# Substitutions in a nanobody against a Fulvivirga M48 peptidase domain protein

The starting design was a 118-residue nanobody (VHH) with no reliably predicted way of sitting on its target, a peptidase M48 domain-containing protein from Fulvivirga. All structures and effects on binding described here were computed, not measured.

Target sequence: MSTARKISQAKYIEQEDLEQFANKKVIPEILRKEILTALSYYPMLKDTTITFAFKESFRKHFMQAQPVISTMFRRREEREYIILMNKYFEIEDERIFIDSMPVDVLVGWIGHELGHIVDYTHRGFFSLIKFGIGYLISKSFIIGAERVADTYAIHQGLAGHLIQTKNYILNHTHLPDRFKSKIRRLYMPPEEVMMLVEKAHK

Starting nanobody: EVQLVESGGGLVQPGGSLTLSCAASGFSFSGAILAWYRQAPGKKRELVAGVGLPGNTGYMDSVKGRFTISRDNAKNSVYLQMNSLRAEDTAVYYCAALVVVEPWETYWGQGTLVTVSS

Co-folded model of the target and the binder:
């Protein structure tokens, strides 16, 4: 059996195995493989209800994880979450459509959002209110919250994907240098992700 | 247009009581999470209390047992009953609403001053 056939068979089995991660998930046809791949890194979310949905008027973010507000008052394990997705990423009149992005970049982005959901599952009702309002009014809070999400994703094994996502964003040819500096300031930079991976392997 | 209008602030002696009110308009009040924040001079704005559905409330540790948040969906209003007031409760108190839109939006009132002093 050739090496190419062994790799192909492994990928096919992984794809069939990926559907085991669809429990309590509402997943669109577009990006299904990428979403299930990201979910496979988060066993603690196996029984968590998560909806993945496209939003046409989603202006400021490419993806955003949030609690479903009507369920926030439930027991932590009964809360539901939504990941809102934009069909495209827009930078200075240029649009990059979500389905044209590399698989590993999308898995990294989705994995980052799932890191937010893991964080939310650890928070009580009062803490979730603090998060939702604090996130909108404080740069230091945003920086901390985004770093927590990245840290969960790294600990779950998504560091390589995160680095590809961050490099894709930072190396895109039409981004202004000021915008790239803003992204570096608010989100964990790739070199820091590498440092945390090295600590985890000790 | 979303509006949140606070009232009920003022000067009160330590151990006294005040009721803050916030009248809301311009959004689906019954589906929103309502909260009171406060900001003392030289400090960051901090969450004091929040309320979702009836009976689902939360408080910062230093006000538990002294403050009660409540809402009246028929009047589109949220209240903060403040008892056993202390000097450290002196702050501008802000009404806030976390509104169910996608993505979430947060709206703020202009604030009402509470001064606790002899």
């Amino acid at each position: 059996m050739s090496t190419a056939r062994k790799i192909s068979q492994a990928k096919y089995i992984e794809q069939e195995d990926l559907e085991q991660f669809a429990n309590k998930k509402v997943i669109p046809e577009i990006l299904r493989k990428e979403i299930l791949t990201a979910l496979s890194y988060y066993p603690m979310l196996k029984d968590t209800t998560i909806t993945f949905a496209f939003k046409e008027s989603f202006r400021k973010h490419f993806m955003q994880a949030q609690p479903v507000i009507s369920t926030m008052f439930r027991r932590r394990e009964e809360r539901e979450y939504i990941i809102l997705m934009n069909k495209y990423f827009e930078i200075e009149d240029e649009r990059i459509f979500i389905d044209s992005m590399p698989v590993d970049v999308l898995v990294g982005w989705i994995g980052h959002e799932l890191g937010h959901i893991v964080d939310y599952t650890h928070r009580g009702f009062f803490s979730l209110i603090k998060f939702g309002i604090g996130y909108l009014i404080s740069k230091s809070f945003i920086i901390g919250a985004e770093r927590v999400a990245d840290t969960y994703a790294i600990h779950q094994g998504l560091a390589g994907h995160l680095i590809q996502t961050k490099n894709y964003i930072l190396n895109h040819t039409h981004l202004p240098d000021r915008f790239k500096s803003k992204i570096r300031r608010l989100y964990m930079p790739p070199e820091e992700v590498m440092m945390l991976v090295e600590k985890a392997h000790k | 247009e979303v509006q949140l209008v606070e009232s009920g602030g003022g000067l009160v002696q330590p151990g006294g009581s005040l009721t803050l009110s916030c009248a809301a308009s311009g959004f689906s009040f019954s589906g929103a999470i309502l909260a009171w924040y406060r900001q003392a001079p030289g400090k960051k704005r901090e969450l004091v209390a929040g309320v979702g559905l009836p009976g689902n409330t939360g408080y910062m540790d230093s006000v538990k047992g002294r403050f009660t948040i409540s809402r009246d969906n028929a009047k589109n209003s949220v209240y903060l009953q403040m008892n056993s007031l202390r000097a450290e409760d002196t702050a501008v108190y802000y009404c806030a609403a976390l509104v169910v839109v996608e993505p979430w939006e947060t709206y703020w009132g202009q604030g009402t001053l509470v001064t606790v002093s002899s």

Residues are numbered sequentially along each chain, not by an antibody scheme. Each mutant was made from the running best and compared with it.

## I33L

The binder's I33, in CDR1, had no contacts that could be trusted in the starting design. The binder bearing I33L underperformed the start in predicted binding and was set aside. It still lacked a dependable pose, so contacts could not explain the drop.

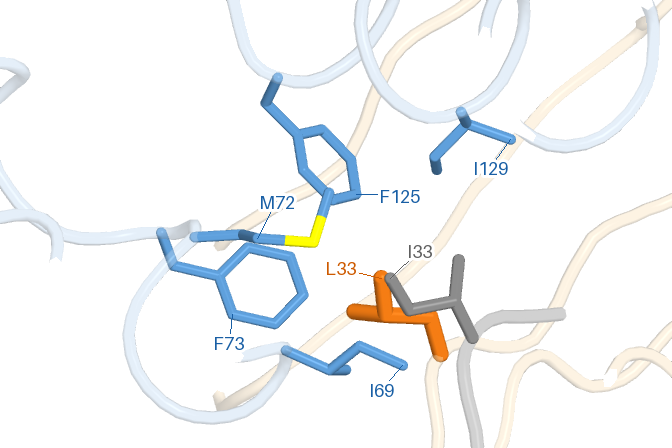
I33L near target I69, M72, F73, F125 and I129, with the old side chain in gray, the new one in orange and target residues in blue. Dashes in these pictures mark polar contacts in a single prediction; the text goes by what most predictions agree on, which may be fewer bonds.

## V100A

V100A trimmed a CDR3 valine whose partners were likewise undefined. Predicted binding went up sharply, and this mutant became the running best.

The nanobody now took a definite pose, with A100 against I69 on a target helix. Valine branches right beside the backbone, whereas alanine carries only a methyl group, which probably let the loop lie close to the target.

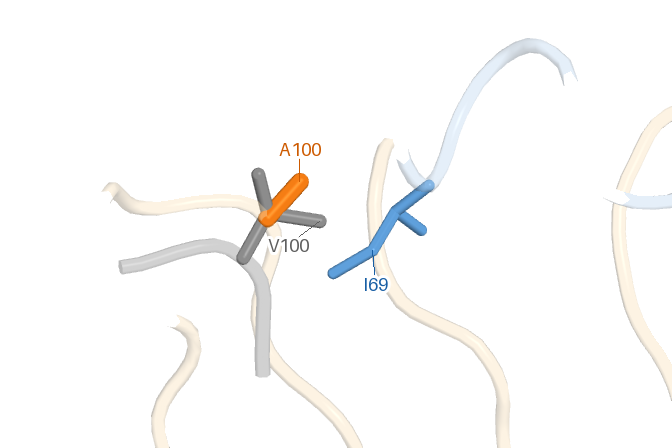
V100A with target I69.

## W104F

W104, in CDR3, lay against target Q66, P67, I69 and G132, and its backbone hydrogen-bonded to Q66. The W104F mutant was predicted to bind more loosely than the running best.

Phenylalanine still touched target Q66 and I69 but lost the rest, and the binder's L98 came away from target G132 and I133. The larger indole ring seemed necessary to span the gap between the target's strand and helix, and W104 stayed.

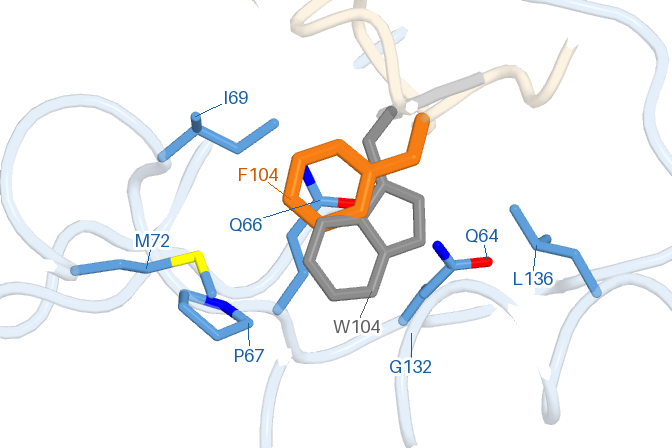
W104F among target residues including Q66, P67, I69 and G132.

## G50P

G50, in CDR2, only grazed target F125 and I129. With G50P in place, binding was expected to be poorer, and glycine was kept.

The nanobody adopted a different pose, with P50 against target E191, M194 and M195. Proline adds bulk, restricts the backbone and removes an amide hydrogen, any of which could have disfavored the earlier arrangement.

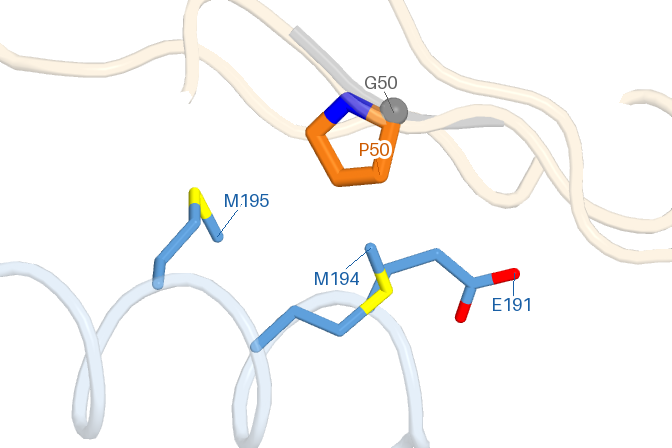
G50P with target E191, M194 and M195, the old binder laid onto the new pose.

## A100L/E102D

This mutant changed two CDR3 residues: A100, which touched target I69, and E102, which lay against target K55 and L84 and formed a salt bridge with K55. Together the substitutions made the binder bind far worse in the prediction, and both were dropped.

No reliable pose remained. Leucine may have crowded a spot that had suited alanine better than valine, and the shorter aspartate may have fallen short of the lysine. The two effects could not be separated.

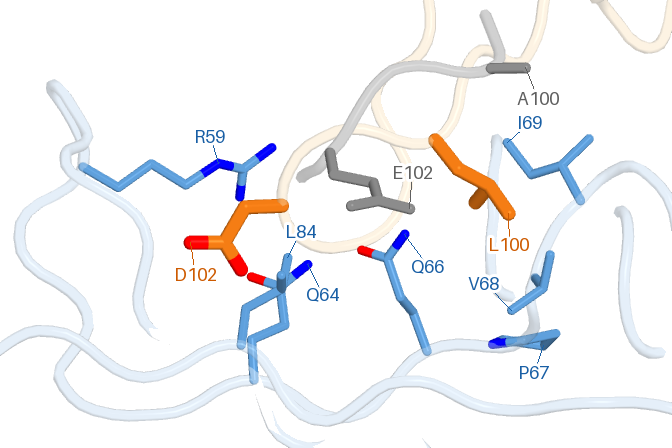
A100L/E102D laid onto the earlier design's pose, near target residues including Q66, I69 and L84.

## I33L/L53M

In the running best, the binder's I33 nestled among target I69, M72, F125 and I129, while L53 in CDR2 touched target F73. I33L/L53M rendered the binder less potent in modelled binding and was not kept.

M53 still met target F73, but L33 now touched only target M72 and F73. Leucine has isoleucine's size with different branching, so the helical patch may have been sensitive to shape. That would agree with the earlier I33L result, though a cost from methionine could not be excluded.

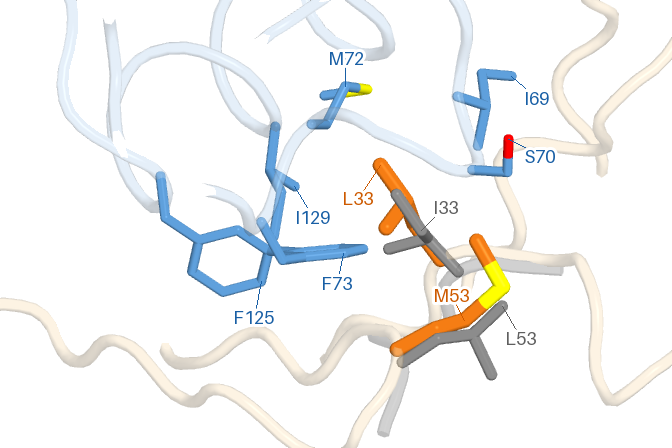
I33L/L53M with target I69, S70, M72, F73, F125 and I129.

## N56R

N56, in CDR2, rested on the target's loop residue F73 and hydrogen-bonded to its backbone. The binder bearing N56R was predicted to perform about like the running best, so asparagine stayed.

Arginine preserved both interactions and also reached target F125, while the binder's L98 lost touch with target G132. The gain and loss may have offset each other, and the position appeared to have room for a long polar side chain.

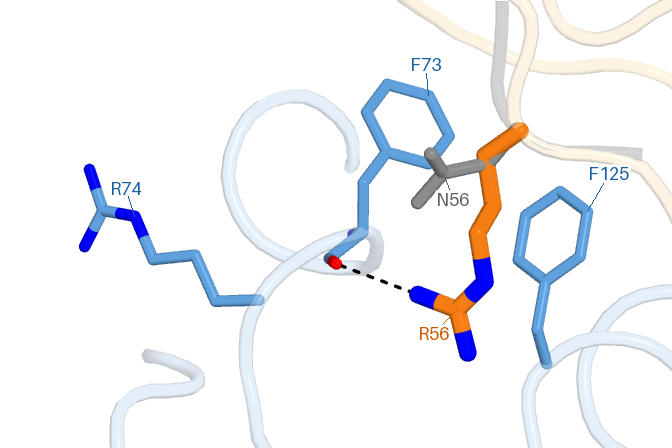
N56R with target F73, R74 and F125.

## G50A/P103D

The binder's G50 sat just within reach of target F125 and I129, and P103 in CDR3 leaned on target R59 and L84. With G50A/P103D, computed binding went down steeply, and neither substitution was carried forward.

The mutant could not be placed with confidence. Losing proline may have loosened CDR3 while putting a charge beside a target leucine, or even a methyl group may have been too much at position 50.

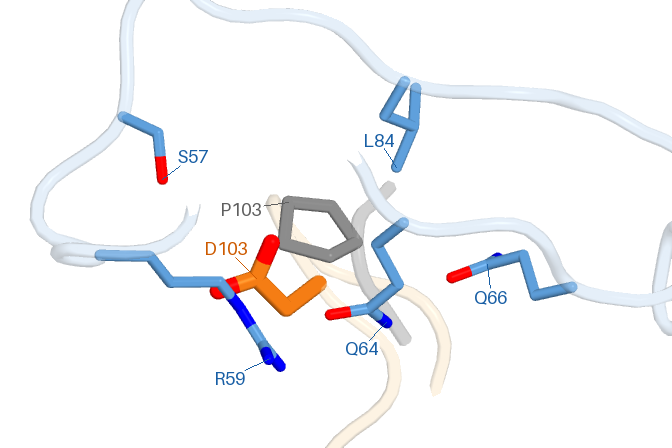
P103D near target residues including R59 and L84, the mutant laid onto the earlier design's pose.

## P54K/Y59F

Both substitutions fell in CDR2, where P54 had no consistent target partner and Y59 only brushed target F126. The P54K/Y59F mutant was predicted to bind more tightly and became the running best.

K54 lay against target F73, while F59 remained at the fringe of target F126. The binder's L53 moved from target F73 to S70, and its N56 lost the hydrogen bond to the F73 backbone. Lysine's long hydrocarbon stem can cover an aromatic ring, and removing proline may have let the loop resettle. Neither substitution was tested alone, so the credit belonged to the pair.

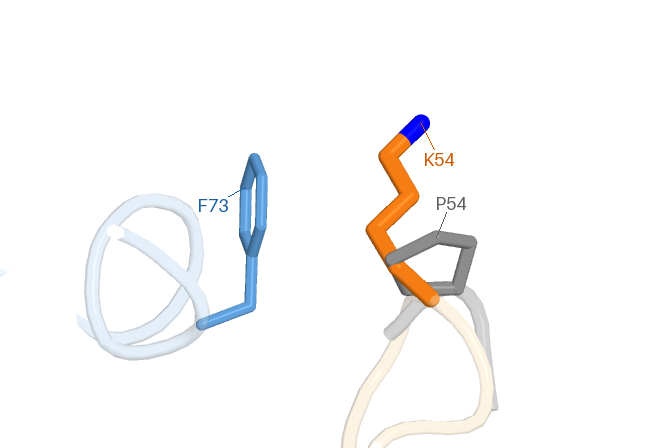
P54K with target F73.

## G50E

The binder's G50 still made only glancing contact with target F125 and I129. If it was changed to glutamate, binding was expected to be far poorer, so glycine again remained.

No dependable pose emerged. A charged group would be costly to bury against these hydrophobic helix residues. Since the proline and alanine mutants had also lost ground, the latter alongside another substitution, a simple lack of room was plausible too.

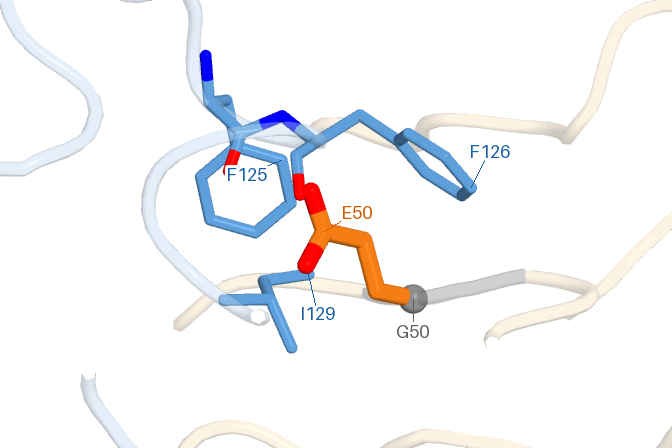
G50E laid onto the earlier design's pose, with target F125, F126 and I129.

## I33T

The binder's I33 bridged target I69 and M72 on one helix and F125 and I129 on another. I33T made the binder bind the target far worse in the prediction and was discarded.

Threonine held on to target F125 and I129 but lost I69 and M72, and the binder's L98 slipped off target G132. Threonine branches like isoleucine but is shorter and polar. Taken with the leucine mutants, this suggested that the patch favored isoleucine's reach, shape and hydrophobicity together.

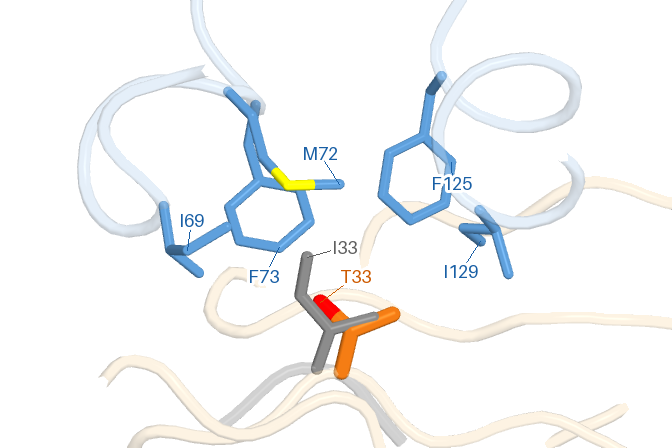
I33T with target I69, M72, F73, F125 and I129.

## L53W/E102A

L53 in CDR2 touched target S70, while E102 in CDR3 rested on target L84 and hydrogen-bonded through its own backbone to target K55. L53W/E102A rendered the binder far less potent in predicted binding, leaving the running best unchanged.

The pose became uncertain, so there were no new contacts to interpret. Tryptophan may have been too bulky beside the target helix, or alanine too short to cover the strand residue L84.

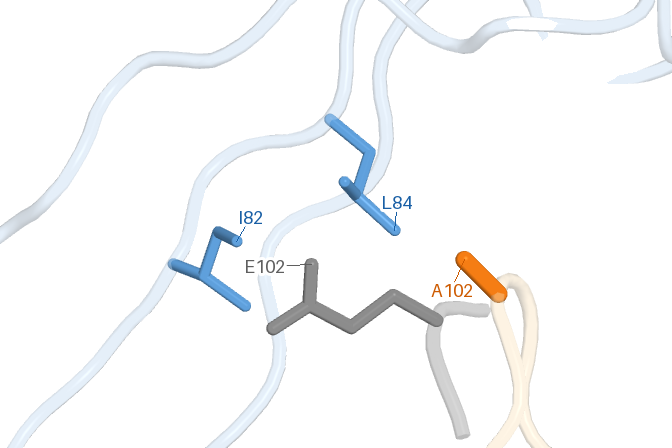
E102A with target I82 and L84.

## A100F

A100 in CDR3 presented its methyl group to target I69. The binder bearing A100F fell far short of the running best in computed binding, and alanine was retained.

Phenylalanine still touched target I69 but found no additional partner, and the backbone of the binder's E102 lost its hydrogen bond to target K55. The ring probably displaced the loop. Every larger residue tried here, whether valine, phenylalanine or leucine in a double mutant, fared much worse than alanine.

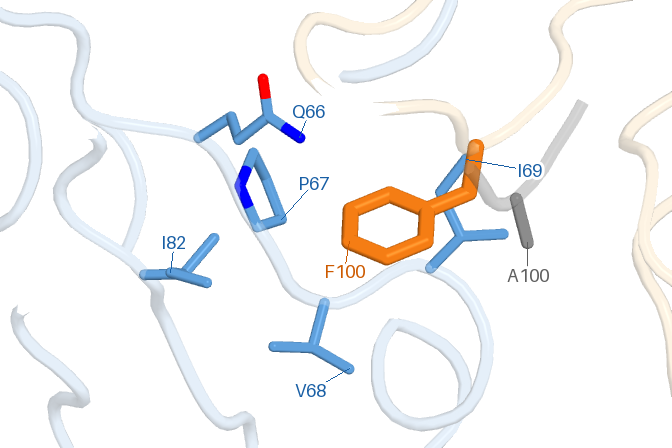
A100F with target Q66, P67, V68, I69 and I82.

## T106D

T106, late in CDR3, lay against I133 in a target loop. With T106D, predicted binding went up, and the mutant became the running best.

Aspartate kept that contact and added a hydrogen bond to the backbone of target G134. The binder's framework residue Y37 also gained one to the backbone of target I133. Loops often leave backbone amides exposed, and a short carboxylate is a good acceptor for them, which likely helped to anchor this edge.

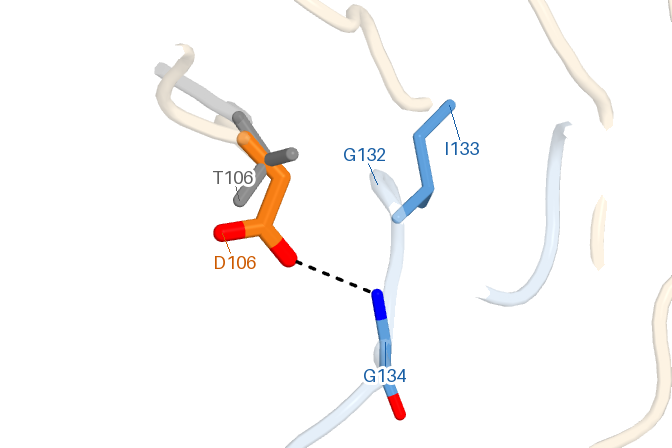
T106D with target G132, I133 and G134.

## D106F

D106F replaced the CDR3 aspartate that touched target I133 and bonded to the backbone of G134. The mutant was predicted to bind far more loosely than the running best, so aspartate stayed.

Phenylalanine met target I133 and L136 but could not make the hydrogen bond. The binder also lost the Y37 bond and A96 contact to target I133, along with the L98 contact to target G132. The added hydrophobic surface apparently came at the expense of its neighbors' fit.

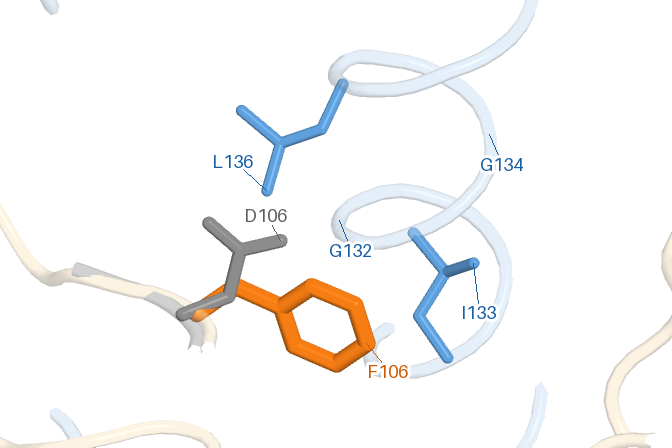
D106F with target G132, I133, G134 and L136.

## P54K/Y59F/V100A/T106D

The best design overall combined these four substitutions. It was predicted to bind far better than the start, with a confidently modelled interface.

Final nanobody: EVQLVESGGGLVQPGGSLTLSCAASGFSFSGAILAWYRQAPGKKRELVAGVGLKGNTGFMDSVKGRFTISRDNAKNSVYLQMNSLRAEDTAVYYCAALVAVEPWEDYWGQGTLVTVSS

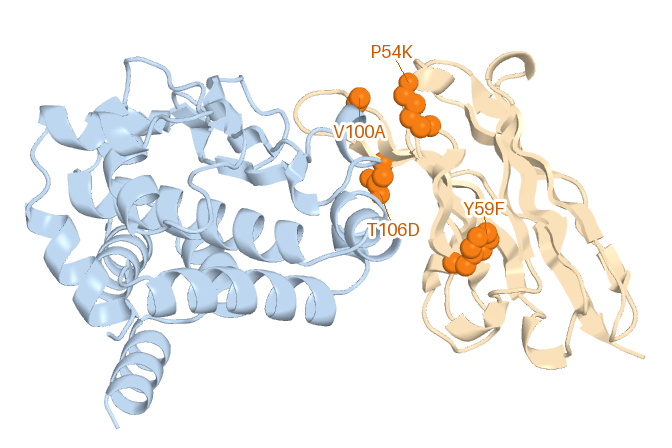
The whole final complex, with the target in pale blue, the binder in pale orange and side chains that differ from the start as orange spheres.

## What this target wants from a binder

The predictions favored close coverage of a mostly hydrophobic surface, with hydrogen bonds to the target's loop backbone. The binder's I33 bridged two target helices, while its L98, A100 and W104 gathered around target I69. In the framework, Y37 and W108 met target I133, R45 met target I137, and L47 and M60 met target F126, although none of these positions was varied.

The preferred binder residues were isoleucine at 33, glycine at 50, a small alanine at 100, a broad tryptophan at 104 and a hydrogen-bond-accepting aspartate at 106. K54 and F59 were favored as a pair, and position 56 accepted asparagine or arginine. L53, E102 and P103 looked worth keeping, but they were changed only in double mutants.

The predictions argued against extra bulk at binder positions 50 and 100, a shorter or differently branched side chain at 33, a smaller ring at 104, and a bulky aromatic in place of the carboxylate at 106.